# Fitting a Minibinder to a DUF488 Protein

The target was a DUF488 domain-containing protein from Chloroflexales, possibly a single domain of it, with this sequence: MAGERLPRGTTMIWTIYTIGYAGWASAALRDHVLALGAALVDVRIAPTSKSPQWRKEALAALMGAAYRHLPTLGNRNAFTGGPVALNDPERALPPIAALLECGPVVLLCGCADPQRCHRSVAAAFLAERLGAEVEHILAPERTNRPSEQLRLPGWE

The starting design was a minibinder of 63 residues: QEITITVPIKKNYDEEWSKASDKISKKAREYMDKDENIIPVEFTLKDGTEEEPGELTLKLRKV

Structure prediction before any mutation:
């Protein structure tokens, strides 16, 4: 396709959102992502949870073609408590860029607070390399509440 | 008591990484669904070579 015809126009600013599923009902999260016209990109290195609605199989059924799992943006240190170390983020650049040509991308993990989750590191990497803006979507009713308990890093 | 789950990753990491992650997740659920005191404690990747596939390893521990 010639450079004059882009899926969303020639001057669109690419946006990468992040979302953590803690504090969300799965239907509400789906509705939010769909309202943005976005693809949901699961960046958990192991895409499972004790809560069945957040397992890869359930999210794929819920979101259909809008769901992708990119463990290359996952955290190699998910269980060790060390610094975030993205798995193989360079390999995520082509598929993320392709998604961004069609609409925004929402990076999904389990944590309620993006500052405690690798999704912020992944979003920053992608934004720098692809020239996108980043916006963190917070769970409803998070203000004035204690931090939500996390079950285990990477296995929410 | 520790449980170690290891799955191979073939050379084409894009697709094989997702498959390996799915396998290790399903195996881990079999343990963790039976006993809430079993938790994951270590996740490692060993890159493959031309001669041998890589490995994804998850270690679980009963606390």
């Amino acid at each position: 396709m010639a450079g004059e015809r882009l899926p969303r126009g020639t001057t669109m600013i690419w946006t990468i959102y992040t979302i953590g599923y803690a504090g969300w009902a799965s239907a509400a999260l789906r509705d939010h992502v769909l309202a943005l016209g976005a693809a949901l990109v699961d960046v958990r290195i192991a895409p499972t949870s004790k809560s069945p609605q957040w397992r890869k199989e359930a999210l794929a059924a819920l979101m259909g073609a809008a769901y992708r799992h990119l463990p290359t943006l996952g955290n190699r240190n998910a269980f060790t408590g060390g610094p975030v170390a993205l798995n193989d983020p360079e390999r995520a650049l082509p598929p993320i860029a392709a998604l961004l040509e069609c609409g925004p991308v929402v990076l999904l993990c389990g944590c309620a607070d993006p500052q405690r989750c690798h999704r912020s590191v992944a979003a920053a990497f992608l934004a720098e390399r692809l020239g996108a803006e980043v916006e963190h979507i917070l769970a409803p009713e998070r203000t004035n509440r204690p931090s939500e308990q996390l079950r285990l890093p990477g296995w929410e | 008591q520790e449980i170690t789950i290891t799955v191979p990753i073939k050379k084409n990491y894009d697709e094989e990484w997702s498959k390996a992650s799915d396998k290790i997740s399903k195996k881990a659920r079999e343990y963790m669904d039976k006993d809430e005191n079993i938790i994951p404690v270590e996740f490692t990747l060993k890159d493959g070579t031309e001669e041998e596939p890589g490995e994804l390893t998850l270690k679980l521990r009963k606390v």

The target site consisted largely of loops, bordered by helix and strand residues. It offered basic side chains (K50, R55, K56, R91), acidic ones (E57, D88), polar groups (T48, H69, T72, T80) and nonpolar surface (I45, L70, P71, F79).

All structures and binding changes here were computed, not measured. Each mutant was made from the running best and compared with it, and its changes were carried forward only if it did better.

## The middle of the binder's first helix and the preceding loop

Introduced into the starting design, S25D produced a predicted loss in binding. It placed a negative charge in the first helix, but neither design could be reliably positioned on the target, so no contacts explained the loss.

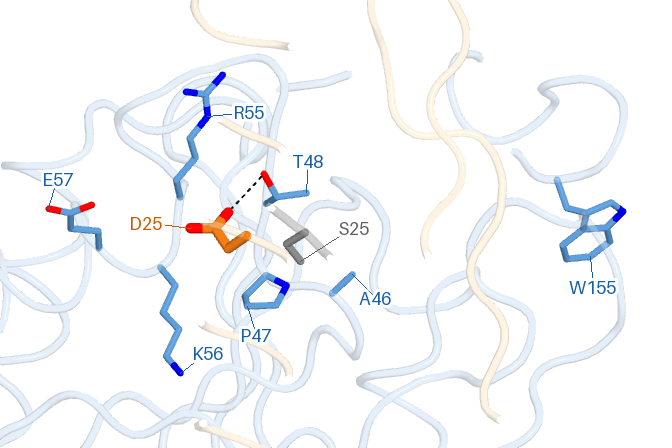
S25D, with the old side chain in gray, the new one in orange, and target residues including P47, T48 and R55 in blue. The close-ups each come from a single predicted structure, whose polar contacts are dashed; only those that persist from model to model count as bonds in the text.

Together, Y13F and S21Y were a loss for predicted binding. One removed a hydroxyl from a binder loop, and the other added an aromatic ring to the helix. The binder's placement remained uncertain, and neither change could be blamed individually.

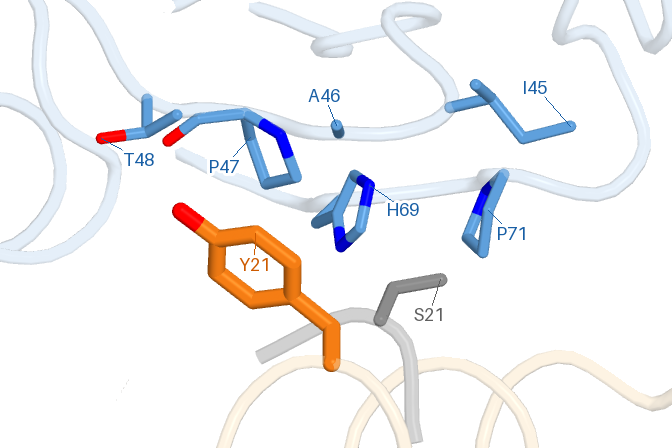
S21Y with target residues including I45, H69 and P71.

## The end of the helix and the following loop

For R29E, the predicted outcome was a large gain of affinity. With arginine at this helix position, the binder had no dependable placement. With glutamate it settled against target T48 and R55, forming a hydrogen bond to the threonine and a salt bridge with the arginine. The charge reversal probably replaced repulsion from target R55 with attraction. This mutant became the running best.

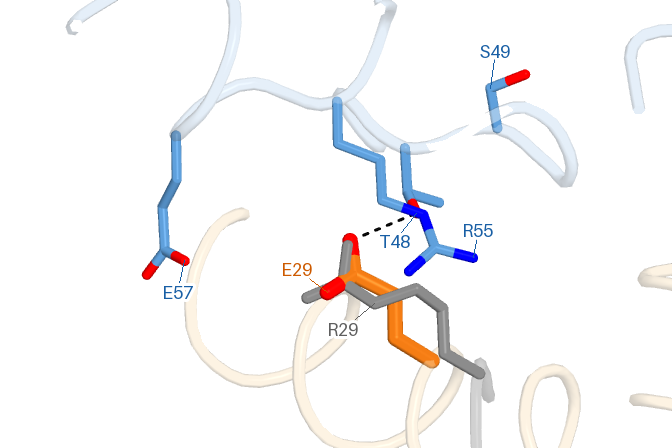
R29E with target T48, S49, R55 and E57.

According to the model, E36D strengthened the interface. This loop position made a backbone hydrogen bond with target K50 both before and after the side chain was shortened, so its own contacts did not explain the gain. Farther away, binder S18 gained hydrogen bonds to target K56 and H69 and contact with target P71, while binder D22 lost its salt bridge with target K56. E36D was kept alongside R29E.

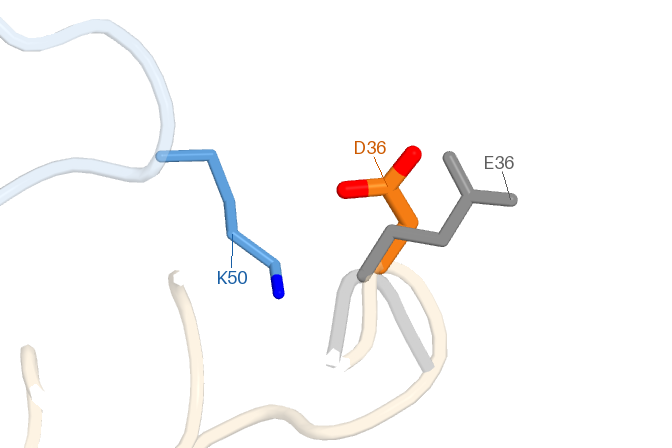
E36D with target K50.

## The target-facing side of the helix

Introduced into this new running best, S25D produced a loss in computed binding. The serine had rested against target T48, and the aspartate reached target P47 as well. Binder D22 regained its salt bridge, but binder S18 lost its contacts with target K56 and P71, and binder S21 lost a hydrogen bond to the backbone of target I45. The larger, charged side chain may have fitted this part of the helix less well. Serine stayed.

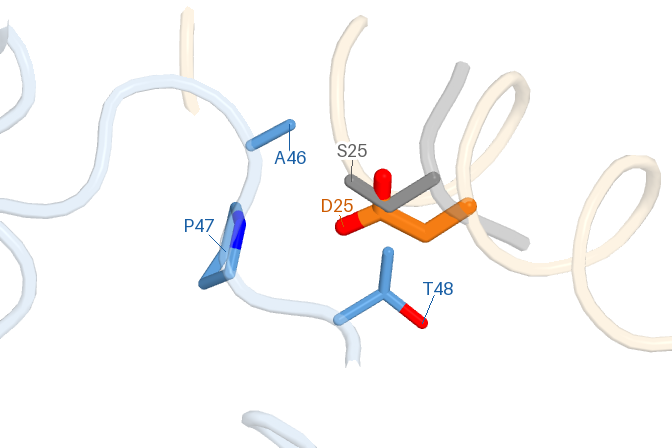
S25D with target A46, P47 and T48.

The pair D14N and S18D was a gain for predicted binding. Binder D14 had only grazed target T72 and R91, whereas N14 lay against target L70 and R91 and hydrogen bonded to T72 and the R91 backbone. An amide can donate hydrogen bonds as well as accept them, which may have suited these partners better than a carboxylate.

Binder D18 kept the serine's hydrogen bond to target H69, gave up contact with target P71, and turned the hydrogen bond to target K56 into a salt bridge. Binder N12 also gained a hydrogen bond to target D88. The credit could not be divided between the changes, and both entered the running best.

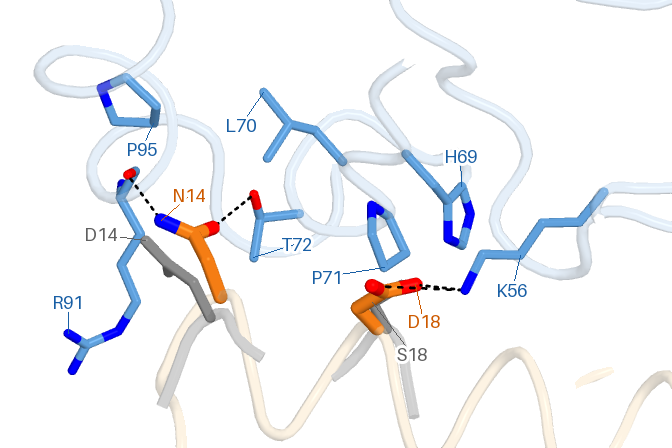
D14N and S18D with target residues including K56, H69, T72 and R91.

## The second strand and its neighbors at the interface

For I38Q, the prediction was a large loss of affinity. The isoleucine, in the binder's second strand, had made a backbone hydrogen bond with target K50, while the glutamine lay against target F79 instead. Binder A28, E29 and M32 gained contacts, but binder N12 lost its hydrogen bonds with target D88 and R91. Isoleucine favors strand structure, and replacing it may have shifted how the whole binder sat.

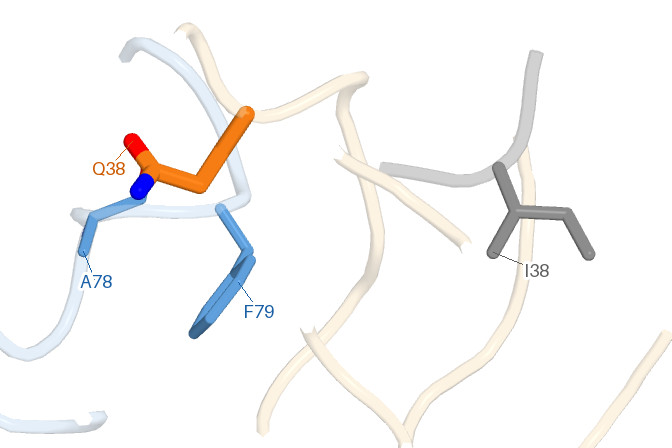
I38Q with target A78 and F79, the old binder overlaid on the new pose.

In the model, S21A with E42G greatly weakened the interface. In the helix, binder S21 had hydrogen bonded to the backbone of target I45 and touched target P71; alanine, lacking the hydroxyl, made only faint contacts. In the strand, binder E42 had rested on target T80, while glycine merely brushed target F79. Either truncation could have been responsible, and new contacts from binder F43 and L56 did not compensate.

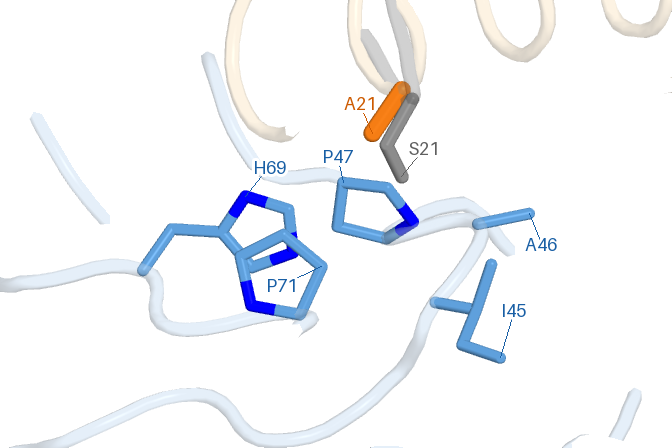
S21A with target residues including I45, P47, H69 and P71.

Introduced into the running best, D35E and V41M produced a large loss in predicted binding. Binder loop position 35 went from a faint contact with target K50 to a backbone hydrogen bond, and strand position 41 still only skimmed target F79 and T80. These local contacts did not explain the result. The cost may have arisen elsewhere, as binder N14 lost contact with target L70 and binder W17 with target I45.

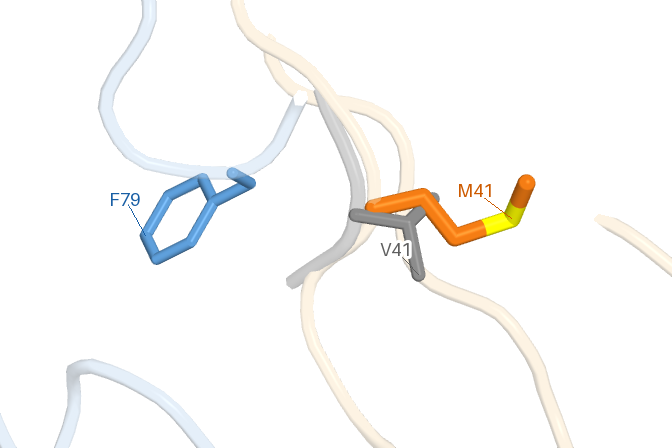
V41M with target F79.

## Helix positions facing target R55 and K56

D18F amounted to a large loss for modelled binding. The ring lay against target H69, L70 and P71, but could not reproduce the aspartate's salt bridge with target K56 or its hydrogen bond to H69. Binder N14 also lost its hold on target L70 and T72, although binder K26 gained a salt bridge with target E57. Nonpolar contact appeared to be a poor substitute for matched polar groups here.

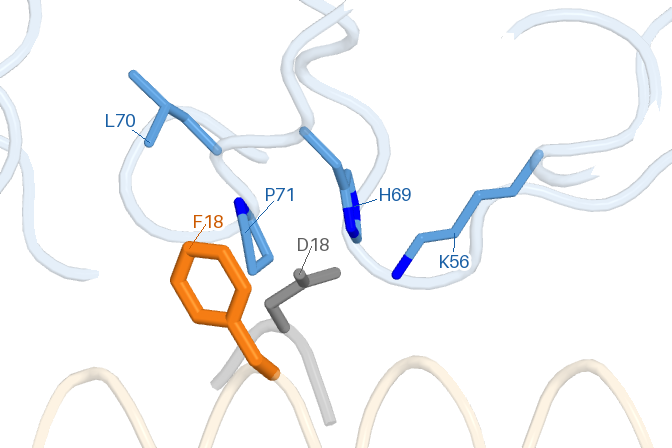
D18F with target K56, H69, L70 and P71.

For D22L with E29D, the predicted outcome was a large drop in affinity. In the running best, binder D22 formed a salt bridge with target K56, and binder E29 engaged target T48 and R55. The mutant could no longer be placed with confidence. Removing the first charge, shortening the reach of the second, or both might have been the cause.

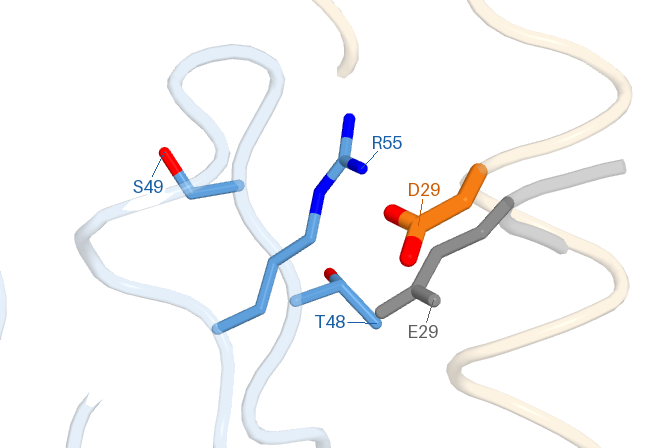
E29D with target T48, S49 and R55.

The model indicated that E29Y weakened the interface substantially. Tyrosine still lay against target T48 and R55 and hydrogen bonded to the backbone of target S49, but the glutamate's salt bridge and its hydrogen bond to T48 were gone. Binder S25 gained a bond to target T48, while binder N14 lost its contacts with target R91. Filling the space apparently could not replace the negative charge.

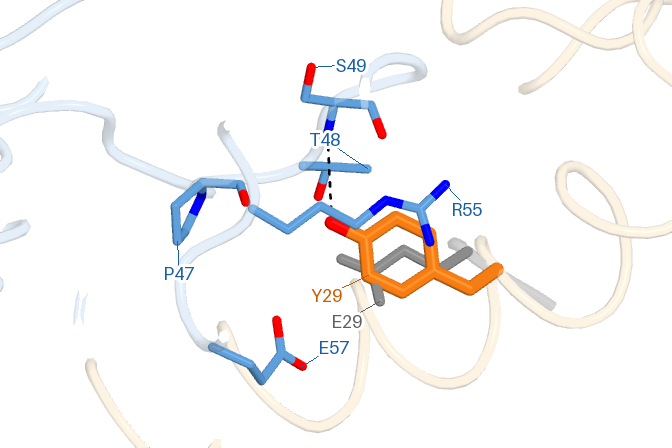
E29Y with target residues including T48, S49 and R55.

## The strand and both ends of the helix

Placed in the running best, E42Y produced a large loss in computed binding. The glutamate had rested on target T80, whereas the tyrosine found no lasting partner. Binder N12, N14 and S21 also lost contacts with target D88, R91 and P71, respectively, suggesting that this strand position influenced the seating of the helix.

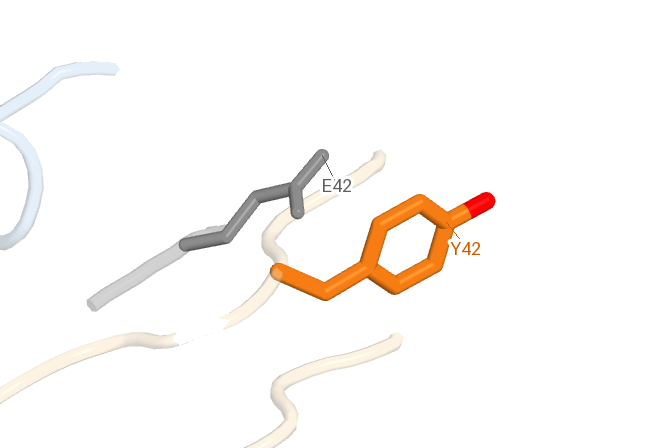
E42Y, with the old binder overlaid on the new pose and no target residue near enough to draw.

Taken together, N12W and E42L were a large loss for predicted binding. In the binder's loop, tryptophan preserved the backbone hydrogen bond and contact with target R91, but not the asparagine's hydrogen bond to target D88. Leucine only grazed target F79 and T80, and binder N14, W17 and S21 each lost contacts. The effects of the changes could not be separated.

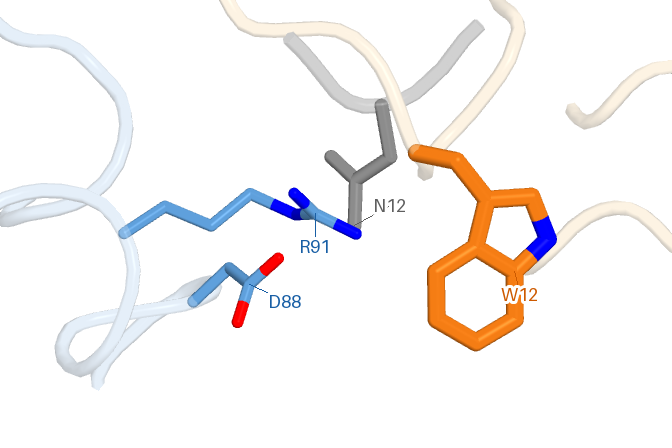
N12W with target D88 and R91.

For E29L, the computed outcome was a large loss of affinity. Leucine could supply neither the hydrogen bond to target T48 nor the salt bridge with target R55, and the binder had no reliable placement. Along with the arginine and tyrosine results, this suggested that the carboxylate helped anchor the helix.

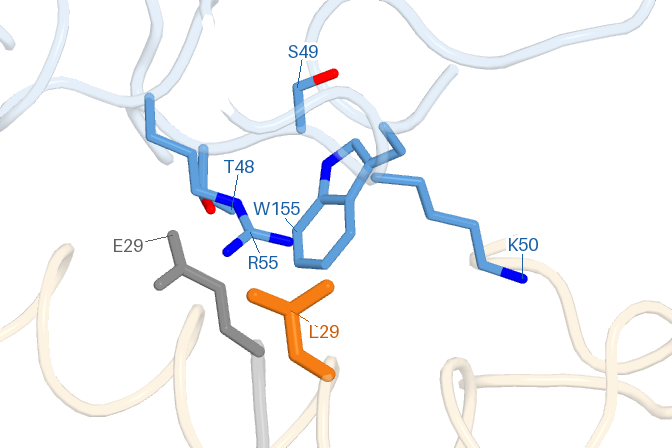
E29L with target residues including T48, K50 and R55.

In the model, N14H with M32W sharply weakened the interface. Early in the helix, histidine only brushed target R91, losing the asparagine's hydrogen bonds. Late in the helix, tryptophan extended the methionine's contact with target K50 to target T48 and S49. Binder N12 also lost its hydrogen bonds, and binder E29 came near the like-charged target E57. The lost polar contacts plausibly outweighed the added surface, though neither change was tested alone.

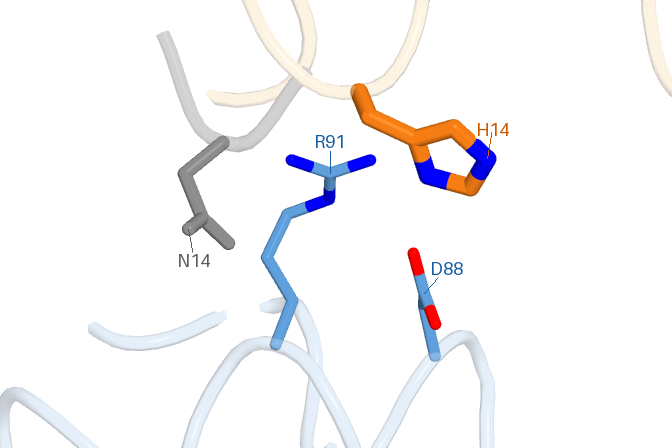
N14H with target D88 and R91, the old binder overlaid on the new pose.

Introduced into the running best, E42R produced a large predicted loss in binding. Arginine traded the glutamate's contact with target T80 for glancing contacts with target A78, F79 and T80. Binder N12, N14 and W17 lost contacts too. Every replacement of binder E42 thus came with distant losses, although the contacts did not reveal why glutamate was preferred.

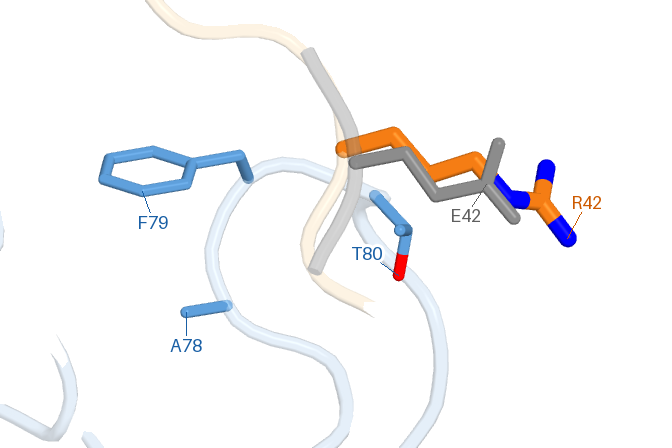
E42R with target A78, F79 and T80.

## The interface as a whole

The overall best design carried D14N, S18D, R29E and E36D. It had a confidently modelled interface and was predicted to bind far better than the start. Its sequence was: QEITITVPIKKNYNEEWDKASDKISKKAEEYMDKDDNIIPVEFTLKDGTEEEPGELTLKLRKV

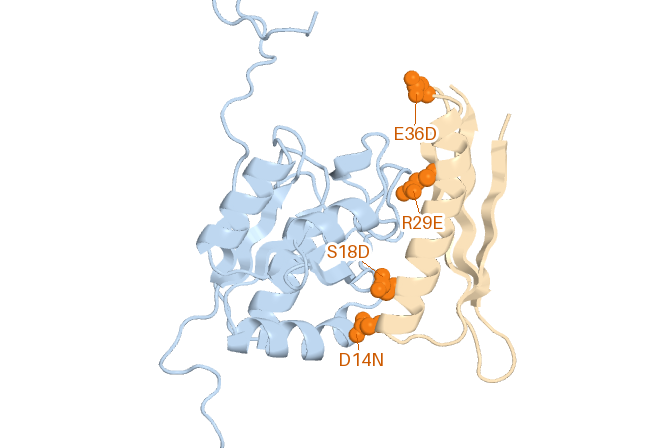
The final complex, with the target pale blue, the binder pale orange, and the side chains changed by D14N, S18D, R29E and E36D as orange spheres.

The predictions favored a helix presenting acidic side chains to the target's basic ones: binder E29 and D33 to target R55, and binder D18 and D22 to target K56. Glutamate at position 29 had the clearest support. They also favored asparagines at binder positions 12 and 14, hydrogen bonding around target T72, D88 and R91, and small serines at 21 and 25. The evidence at 12, 14 and 21 came only from paired changes.

Beyond the helix, the preferred binder residues were D36 and I38, with backbone hydrogen bonds to target K50, and E42 against target T80. Nonpolar contact came from binder W17 near target I45 and P71, and from binder P40, F43 and L58 around target F79, though none of these was varied.

The predictions disfavored replacing binder D18, E29 or E42 with aromatic, aliphatic or basic side chains where these were tried, as well as aspartate at 25 and glutamine at 38. Extra bulk at the expense of a matched charge or hydrogen bond was the main thing to avoid.